Target, a cytidylate kinase from Bacillota: MSKKVITIAREYGSGGRLIAQKVAEKLGIVYYDNEVIDLAAKEMGFDVDVIRKVSEEKSSGFMYSLSSSAFTLPLNDQVYTMQSKIIRHLASYDACIIVSGCADYILEDFDNVLKVFIHAPLESRIRRVKEDYKENHSDLKKYVVKKDKTRSNYYNYYTTKKWGRLKNFDLTINSDLGINEAADIISKLYLEGKF

Starting nanobody (VHH): ELQLVESGGGLVQAGGSLTVSCAASGFRIFQYNMGWSRQAPGKERELVAYISFLGNIKYEDTVKGRFTISRDNAKNTLYLQMNSLKPEDTAMYYCARLSLYGRGEDYWGQGTQVTVSG

The two are predicted to dock like this:
């Protein structure tokens, strides 16, 4: 009846995207990740590489100075604003899953949004990055921690909340319980829960 | 089950106009990138009109200014208004759901024949 939206935020390497894919399959609804959002932004004239870099880094003064329209928002704030508009657009039409780190905040004024955070022990996340994602970095532990720090800094800056805090979400799941099991829990709550 | 059903094709005189329609079921067209492809006998299928889930529109050069793609969310229907039709527009026209990741067509219908006499 009413449209229902699932937002999935996650620690790097926790398998949140894999869980989202399984939930999408079980529910027969579309999921959107940052790659889809970035491609949509590219059609609006933004450089995907610049958008990706800004989304992963906290704002700095050098980005503020790049625009010839000095009285507009800094480039990184423009990126956040554009991503927010896309996420709100996606949530406005029909049931979907949005895998994006700030979607829980961006959609907090929407009805019928299930807000999920996926986490896992650091060792499990390092293993997934190495073995499943096939990423080869000189210090995988340091790399994974830095990815989470970047996500935390971005979230905290734009939302004025604390990244990963339990109260930001309706459901937090340790993915070491199993990808399929987490997807089953999310799917059941989507179908039968109040949120 | 995903289904795309084209209709509205037919025979039209050169210089004339025709609108083809595509009724979608099993998914919402506003949630996906959508398009119209066409295939003339002996030729490869080509995308002639595109509309993104955000509403951004692109056309193949030979149809720009003559063709208009549009969507109706309430009817879950995609349209192609074709004006100033030429014999070279003669083809089977397919409604297509396009990849969100820019990798071509995920699904297409059975097509509707448009024949332009002249």
């Amino acid at each position: 009846m009413s449209k229902k939206v699932i937002t999935i935020a996650r620690e790097y390497g926790s398998g949140g995207r894999l869980i989202a894919q399984k939930v999408a399959e079980k529910l027969g609804i579309v999921y959107y990740d940052n790659e889809v959002i970035d491609l949509a932004a590219k059609e609006m004239g933004f450089d995907v590489d610049v958008i990706r870099k800004v989304s992963e880094e906290k704002s700095s003064g050098f980005m503020y100075s790049l625009s010839s329209s000095a009285f507009t928002l800094p480039l990184n704030d423009q990126v956040y604003t554009m991503q927010s508009k896309i996420i709100r657009h996606l949530a406005s039409y029909d049931a979907c899953i949005i895998v994006s780190g700030c979607a829980d905040y961006i959609l907090e004024d929407f009805d019928n949004v299930l807000k999920v955070f996926i986490h896992a022990p650091l060792e499990s996340r390092i293993r997934r990055v190495k073995e499943d994602y096939k990423e080869n970095h000189s210090d995988l532990k340091k790399y994974v921690v830095k990815k989470d720090k970047t996500r935390s800094n971005y979230y905290n800056y734009y939302t004025t909340k604390k990244w990963g805090r339990l109260k930001n979400f309706d459901l937090t799941i340790n993915s070491d319980l199993g990808i399929n099991e987490a997807a089953d829990i999310i799917s059941k709550l989507y179908l039968e829960g109040k949120f | 089950e995903l289904q795309l059903v084209e209709s509205g094709g037919g025979l039209v005189q050169a210089g004339g106009s025709l609108t083809v329609s595509c009724a979608a079921s099993g998914f919402r067209i506003f949630q996906y990138n959508m398009g119209w492809s066409r295939q003339a006998p002996g030729k490869e299928r080509e995308l002639v009109a595109y509309i993104s889930f955000l509403g951004n529109i692109k056309y193949e050069d030979t149809v720009k200014g003559r063709f208009t793609i549009s969507r109706d969310n309430a009817k879950n229907t995609l349209y192609l208004q074709m004006n100033s039709l030429k014999p070279e527009d003669t083809a089977m026209y397919y409604c297509a759901r396009l990849s969100l990741y820019g990798r071509g067509e995920d699904y297409w219908g059975q097509g509707t024949q448009v024949t332009v006499s002249g």

The site combines a largely hydrophobic helical surface (target V36, A40, M44, I86, H89, L90 and Y93) with loop residues V30 to D33, D94 and A95. Target D33, E35, E43 and D94 supply negative charge. The nanobody's CDR1 lies against the loops and target Y93, CDR2 covers the helices, and CDR3 meets the stretch from target Y32 to V36.

Numbering runs sequentially along each chain, not by an antibody scheme. All structures and effects here come from computation, and none was measured in the lab. Each mutant is made from the baseline, meaning the best design so far.

The first mutant is L54→M in CDR2, and predicted affinity rises. The leucine sits against target A40, I86 and H89. Methionine keeps I86 and H89 but trades A40 for M44. It is similarly hydrophobic, but longer and unbranched, so it plausibly fits this helical surface more comfortably. M54 becomes part of the baseline.

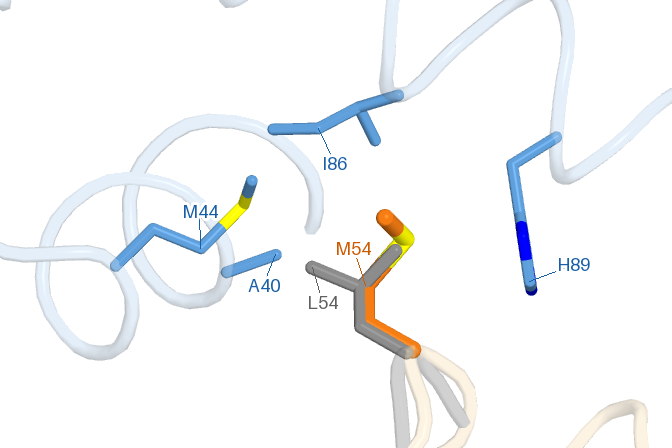
L54→M, with the old side chain in gray, the new one in orange, and target A40, M44, I86 and H89 in blue. Throughout, dashed lines are the polar contacts of just the one model drawn; a bond that most other predictions lack is treated as absent in the text.

Q31→W in CDR1 is predicted to destabilize the complex severely. The glutamine rests on target V30 and D94 and hydrogen bonds to the backbone of D94 and A95, while its own backbone bonds to target Y32. The mutant cannot be placed reliably on the target, so its contacts are unknown. A bulky indole probably cannot reproduce the amide's hydrogen bonding in that space. Q31 stays.

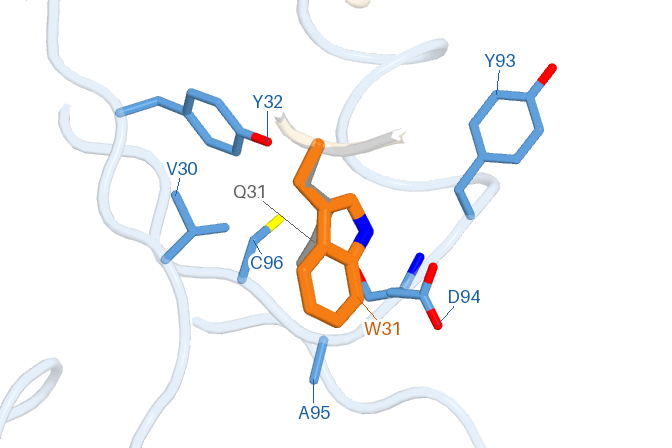
Q31→W overlaid on the baseline pose, with target V30, Y32 and Y93 to C96.

With Y32→R, also in CDR1, predicted affinity falls sharply. Binder Y32 leans on target V30, and the arginine version has no dependable binding mode. The likely problem is that an aromatic ring against a nonpolar residue gives way to a charge that valine cannot pair with.

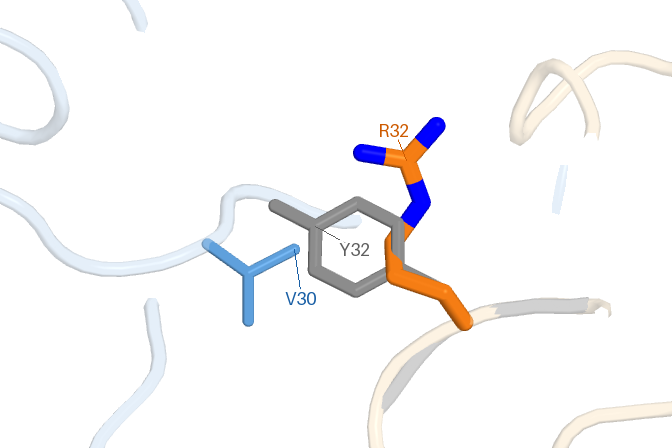
Y32→R superimposed on the baseline pose beside target V30.

Y101→F in CDR3 brings a large drop in predicted affinity. The tyrosine lies along target D33, E35 and V36 and hydrogen bonds to D33. Phenylalanine lacks only the hydroxyl, yet the model no longer settles on a trustworthy complex. That suggests this acidic patch needs a polar partner.

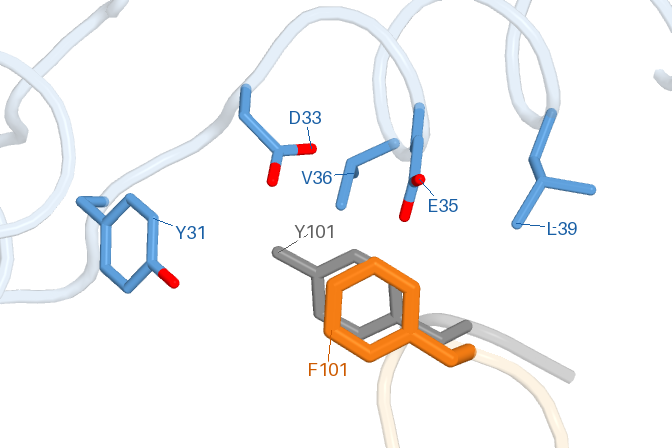
Y101→F near target Y31, D33, E35, V36 and L39.

The double mutant Y32→P + Y50→K is predicted to destabilize the complex greatly. In the baseline, binder Y32 touches target V30, while Y50 in CDR2 contacts target E43 and hydrogen bonds to it. Lysine could in principle pair with that glutamate, but no reliable pose emerges to show it. Proline may distort CDR1, or the loss of either ring may matter, and this mutant cannot separate those possibilities.

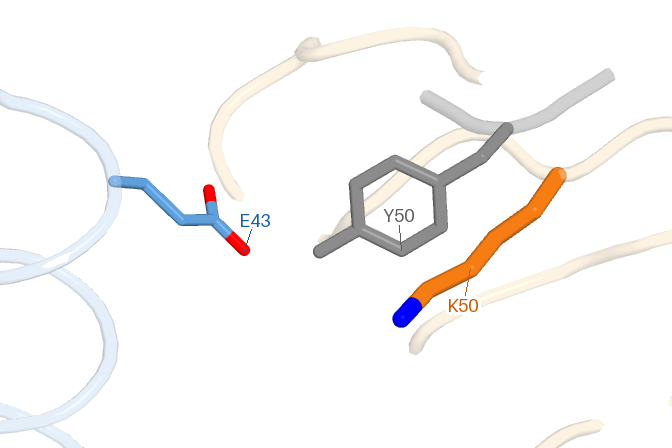
The Y50→K edit of the double mutant, next to target E43.

For Y101→I, predicted affinity falls steeply. Isoleucine has neither the ring that lies along target D33, E35 and V36 nor a donor for D33, and the mutant's placement is uncertain. As with phenylalanine, a purely nonpolar side chain seems a poor match for these carboxylates.

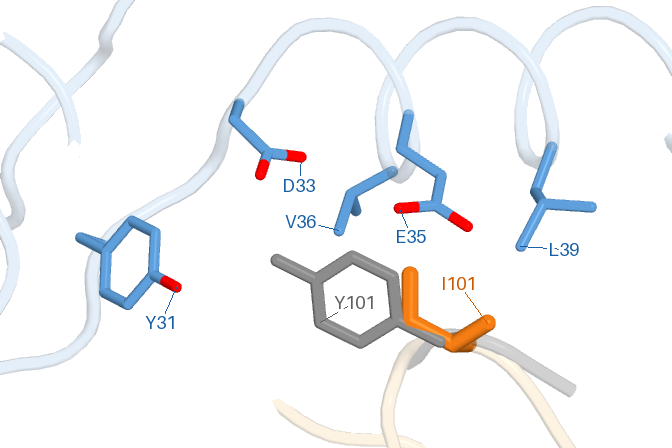
Y101→I among target Y31, D33, E35, V36 and L39.

Next door in CDR3, L100→I is predicted to be strongly destabilizing. The leucine nestles against target Y32 and V36, whereas the mutant yields no credible docked structure. The two side chains are isomers, so shape is the likely issue. Branching closer to the backbone could spoil the fit or change the loop's conformation.

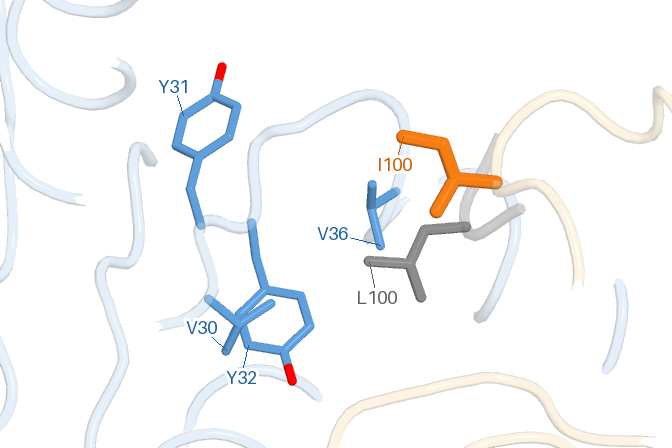
L100→I laid onto the baseline pose, with target V30, Y31, Y32 and V36.

M54→S in CDR2 sends predicted affinity far below the baseline. Methionine spans target M44, I86 and H89, and with serine there is no reliable complex to inspect. A short, polar side chain presumably cannot reach or cover that largely hydrophobic surface.

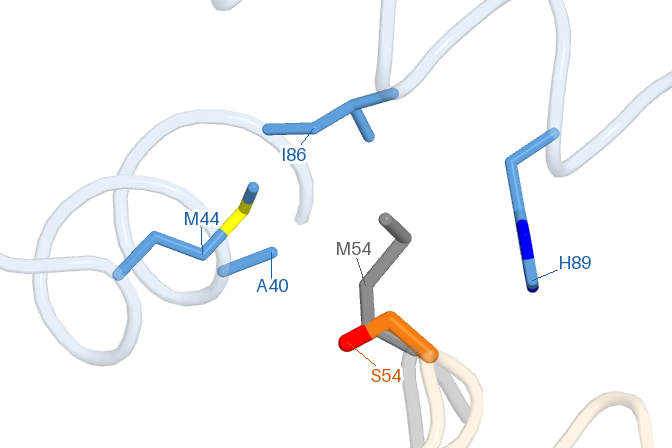
M54→S overlaid on the baseline pose, facing target A40, M44, I86 and H89.

Predicted affinity also falls a long way with L100→S. The edit removes the hydrocarbon that meets target Y32 and V36, and the binding mode becomes unclear. Together with the isoleucine result, this suggests that position 100 needs both hydrophobic bulk and a particular shape.

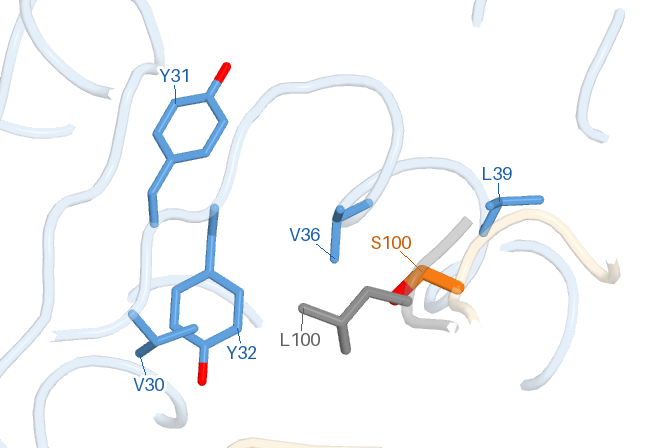
L100→S placed on the baseline pose, near target V30, Y31, Y32, V36 and L39.

Y32→F + F53→V is predicted to destabilize the complex heavily. Binder Y32 contacts target V30. F53 in CDR2 sits on target V36, A40 and L90, with a hydrogen bond from its backbone to H89. The pair leaves no dependable pose. Valine may be too small to fill the phenylalanine's place, but neither edit is tested alone, so the lost hydroxyl at position 32 could also contribute.

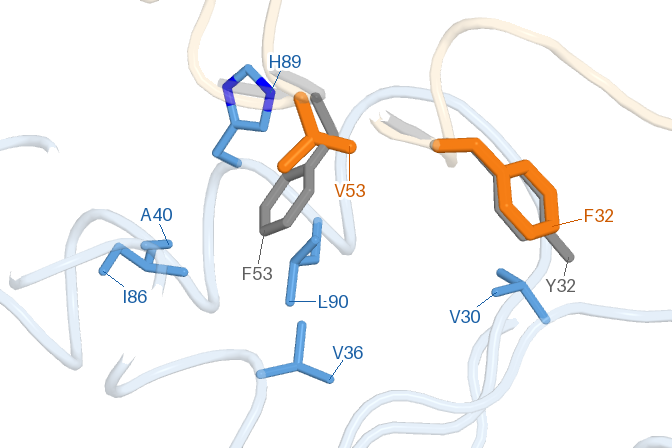
Y32→F + F53→V superimposed on the baseline pose, with target V30, V36, A40, I86, H89 and L90.

After R28→Y in CDR1, predicted affinity is much lower. The arginine lies against target D94 and forms a salt bridge with it. The mutant cannot be positioned with confidence, but tyrosine is neutral, so the missing charge pair is a reasonable explanation. The baseline still carries only L54→M.

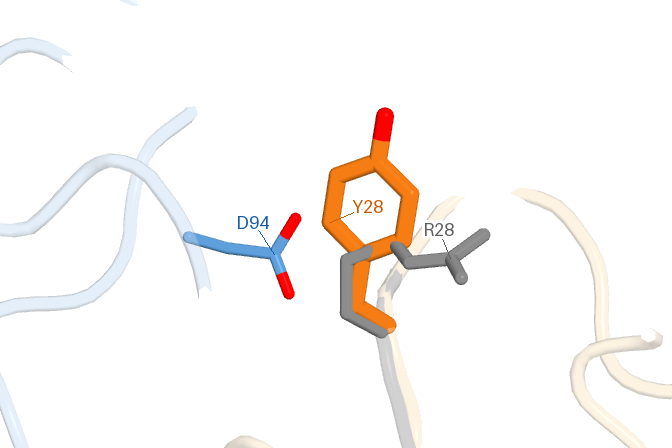
R28→Y laid onto the baseline pose beside target D94.

Y101→R in CDR3 is predicted to stabilize the complex. Where tyrosine offers a hydrogen bond to target D33, arginine forms salt bridges with D33 and E35. It also keeps the packing against E35 and V36 and reaches target Y31. This fits the phenylalanine and isoleucine results: the position appears to need a group that can bond to the carboxylates, and an aromatic ring is optional. R101 joins M54 in the baseline.

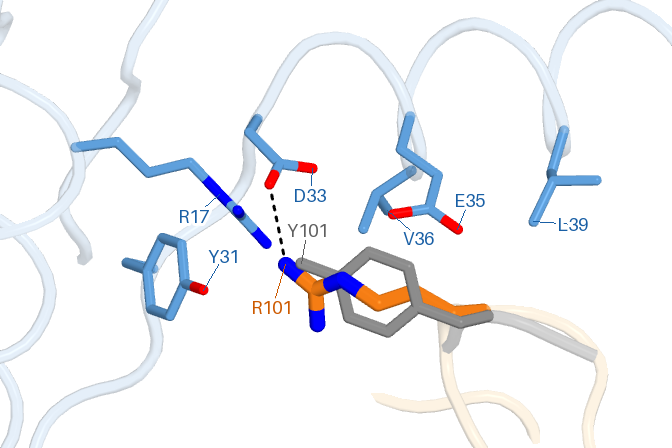
Y101→R with target R17, Y31, D33, E35, V36 and L39.

M54→S is tried again, now alongside R101, and predicted affinity falls sharply. This time there is a pose to read. Serine gives up methionine's contacts with target M44, I86 and H89 and only grazes A40 and E43. Elsewhere, binder N56 gains packing against target E43, but binder Y50 loses its packing there, and R101 loses its packing against target E35. The arginine apparently cannot compensate for an uncovered hydrophobic patch, so M54 stays.

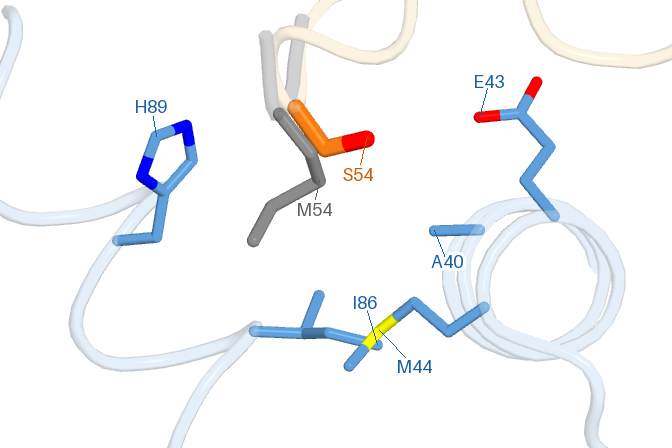
M54→S near target A40, E43, M44, I86 and H89.

With F30→I + N56→V, predicted affinity rises. In CDR1, isoleucine rests on target Y93, as phenylalanine does. In CDR2, the asparagine only brushes target E43 and M44, while valine sits properly against E43, perhaps along the nonpolar part of its side chain. That is the visible gain, but the edits arrive together and neither can take the credit alone. Both are carried forward.

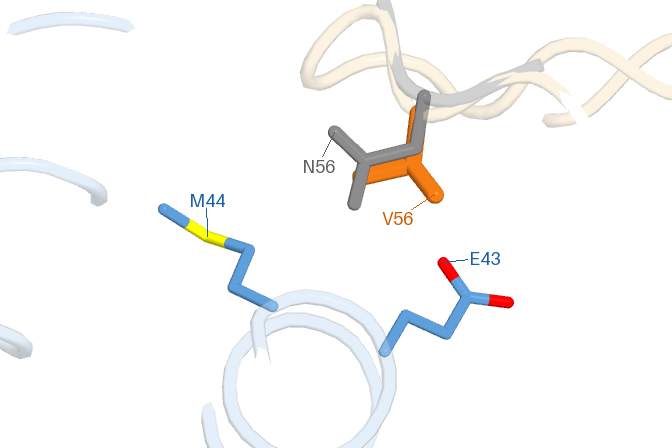
The N56→V edit of the double mutant, beside target E43 and M44.

F53→M in CDR2 is predicted to destabilize the complex by a wide margin. The phenyl ring covers target V36, A40 and L90, and the methionine version has no convincing placement. The hydrogen bond to target H89 comes from the backbone, which methionine shares, so the loss more likely reflects the ring's breadth and rigidity. F53 is retained.

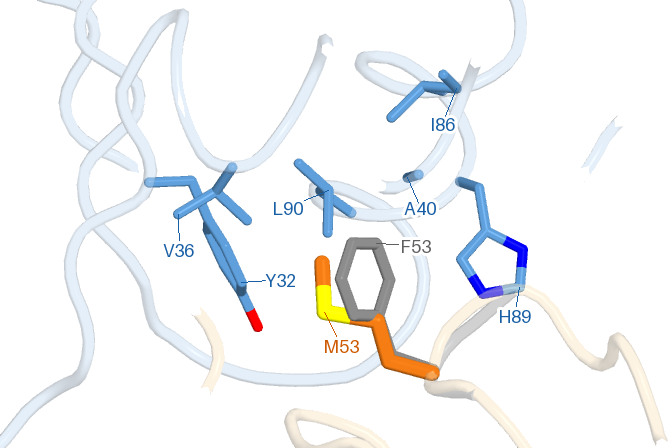
F53→M overlaid on the baseline pose, with target Y32, V36, A40, I86, H89 and L90.

The best design overall is F30→I + L54→M + N56→V + Y101→R. Its predicted affinity is far above that of the starting nanobody, and its interface is modelled with confidence.

Final nanobody: ELQLVESGGGLVQAGGSLTVSCAASGFRIIQYNMGWSRQAPGKERELVAYISFMGVIKYEDTVKGRFTISRDNAKNTLYLQMNSLKPEDTAMYYCARLSLRGRGEDYWGQGTQVTVSG

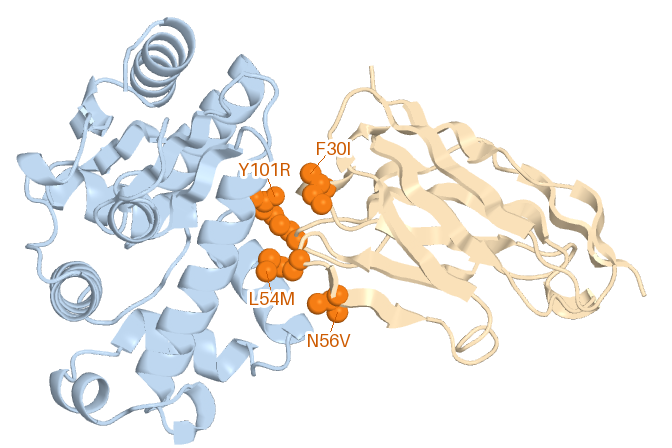
The final complex, with the target in pale blue, the binder in pale orange and the side chains that differ from the start as orange spheres.

On this target, the predictions favor well-fitted hydrophobic side chains over the helices. That means binder F53 on target V36, A40 and L90, a long nonpolar M54 reaching target M44, I86 and H89, and L100 against target Y32 and V36. Binder I30 and V56 are favored as a pair, and binder Y32 is best left on target V30.

Around that core, they favor polar partners for the target's acids and exposed backbone. Binder R28 pairs with target D94, Q31 bonds to the backbone of target D94 and A95, and Y50 bonds to target E43, though Y50 is never edited alone. Position 101 does best with arginine, which in the final model keeps its salt bridge to target D33 and simply packs against E35.

The predictions argue against nonpolar residues at binder position 101, serine at 54 or 100, tryptophan at 31, arginine at 32 and loss of the charge at 28. Even swaps that look conservative, such as L100→I and F53→M, carry a large predicted cost, so match the shape of the side chain as well as its hydrophobicity.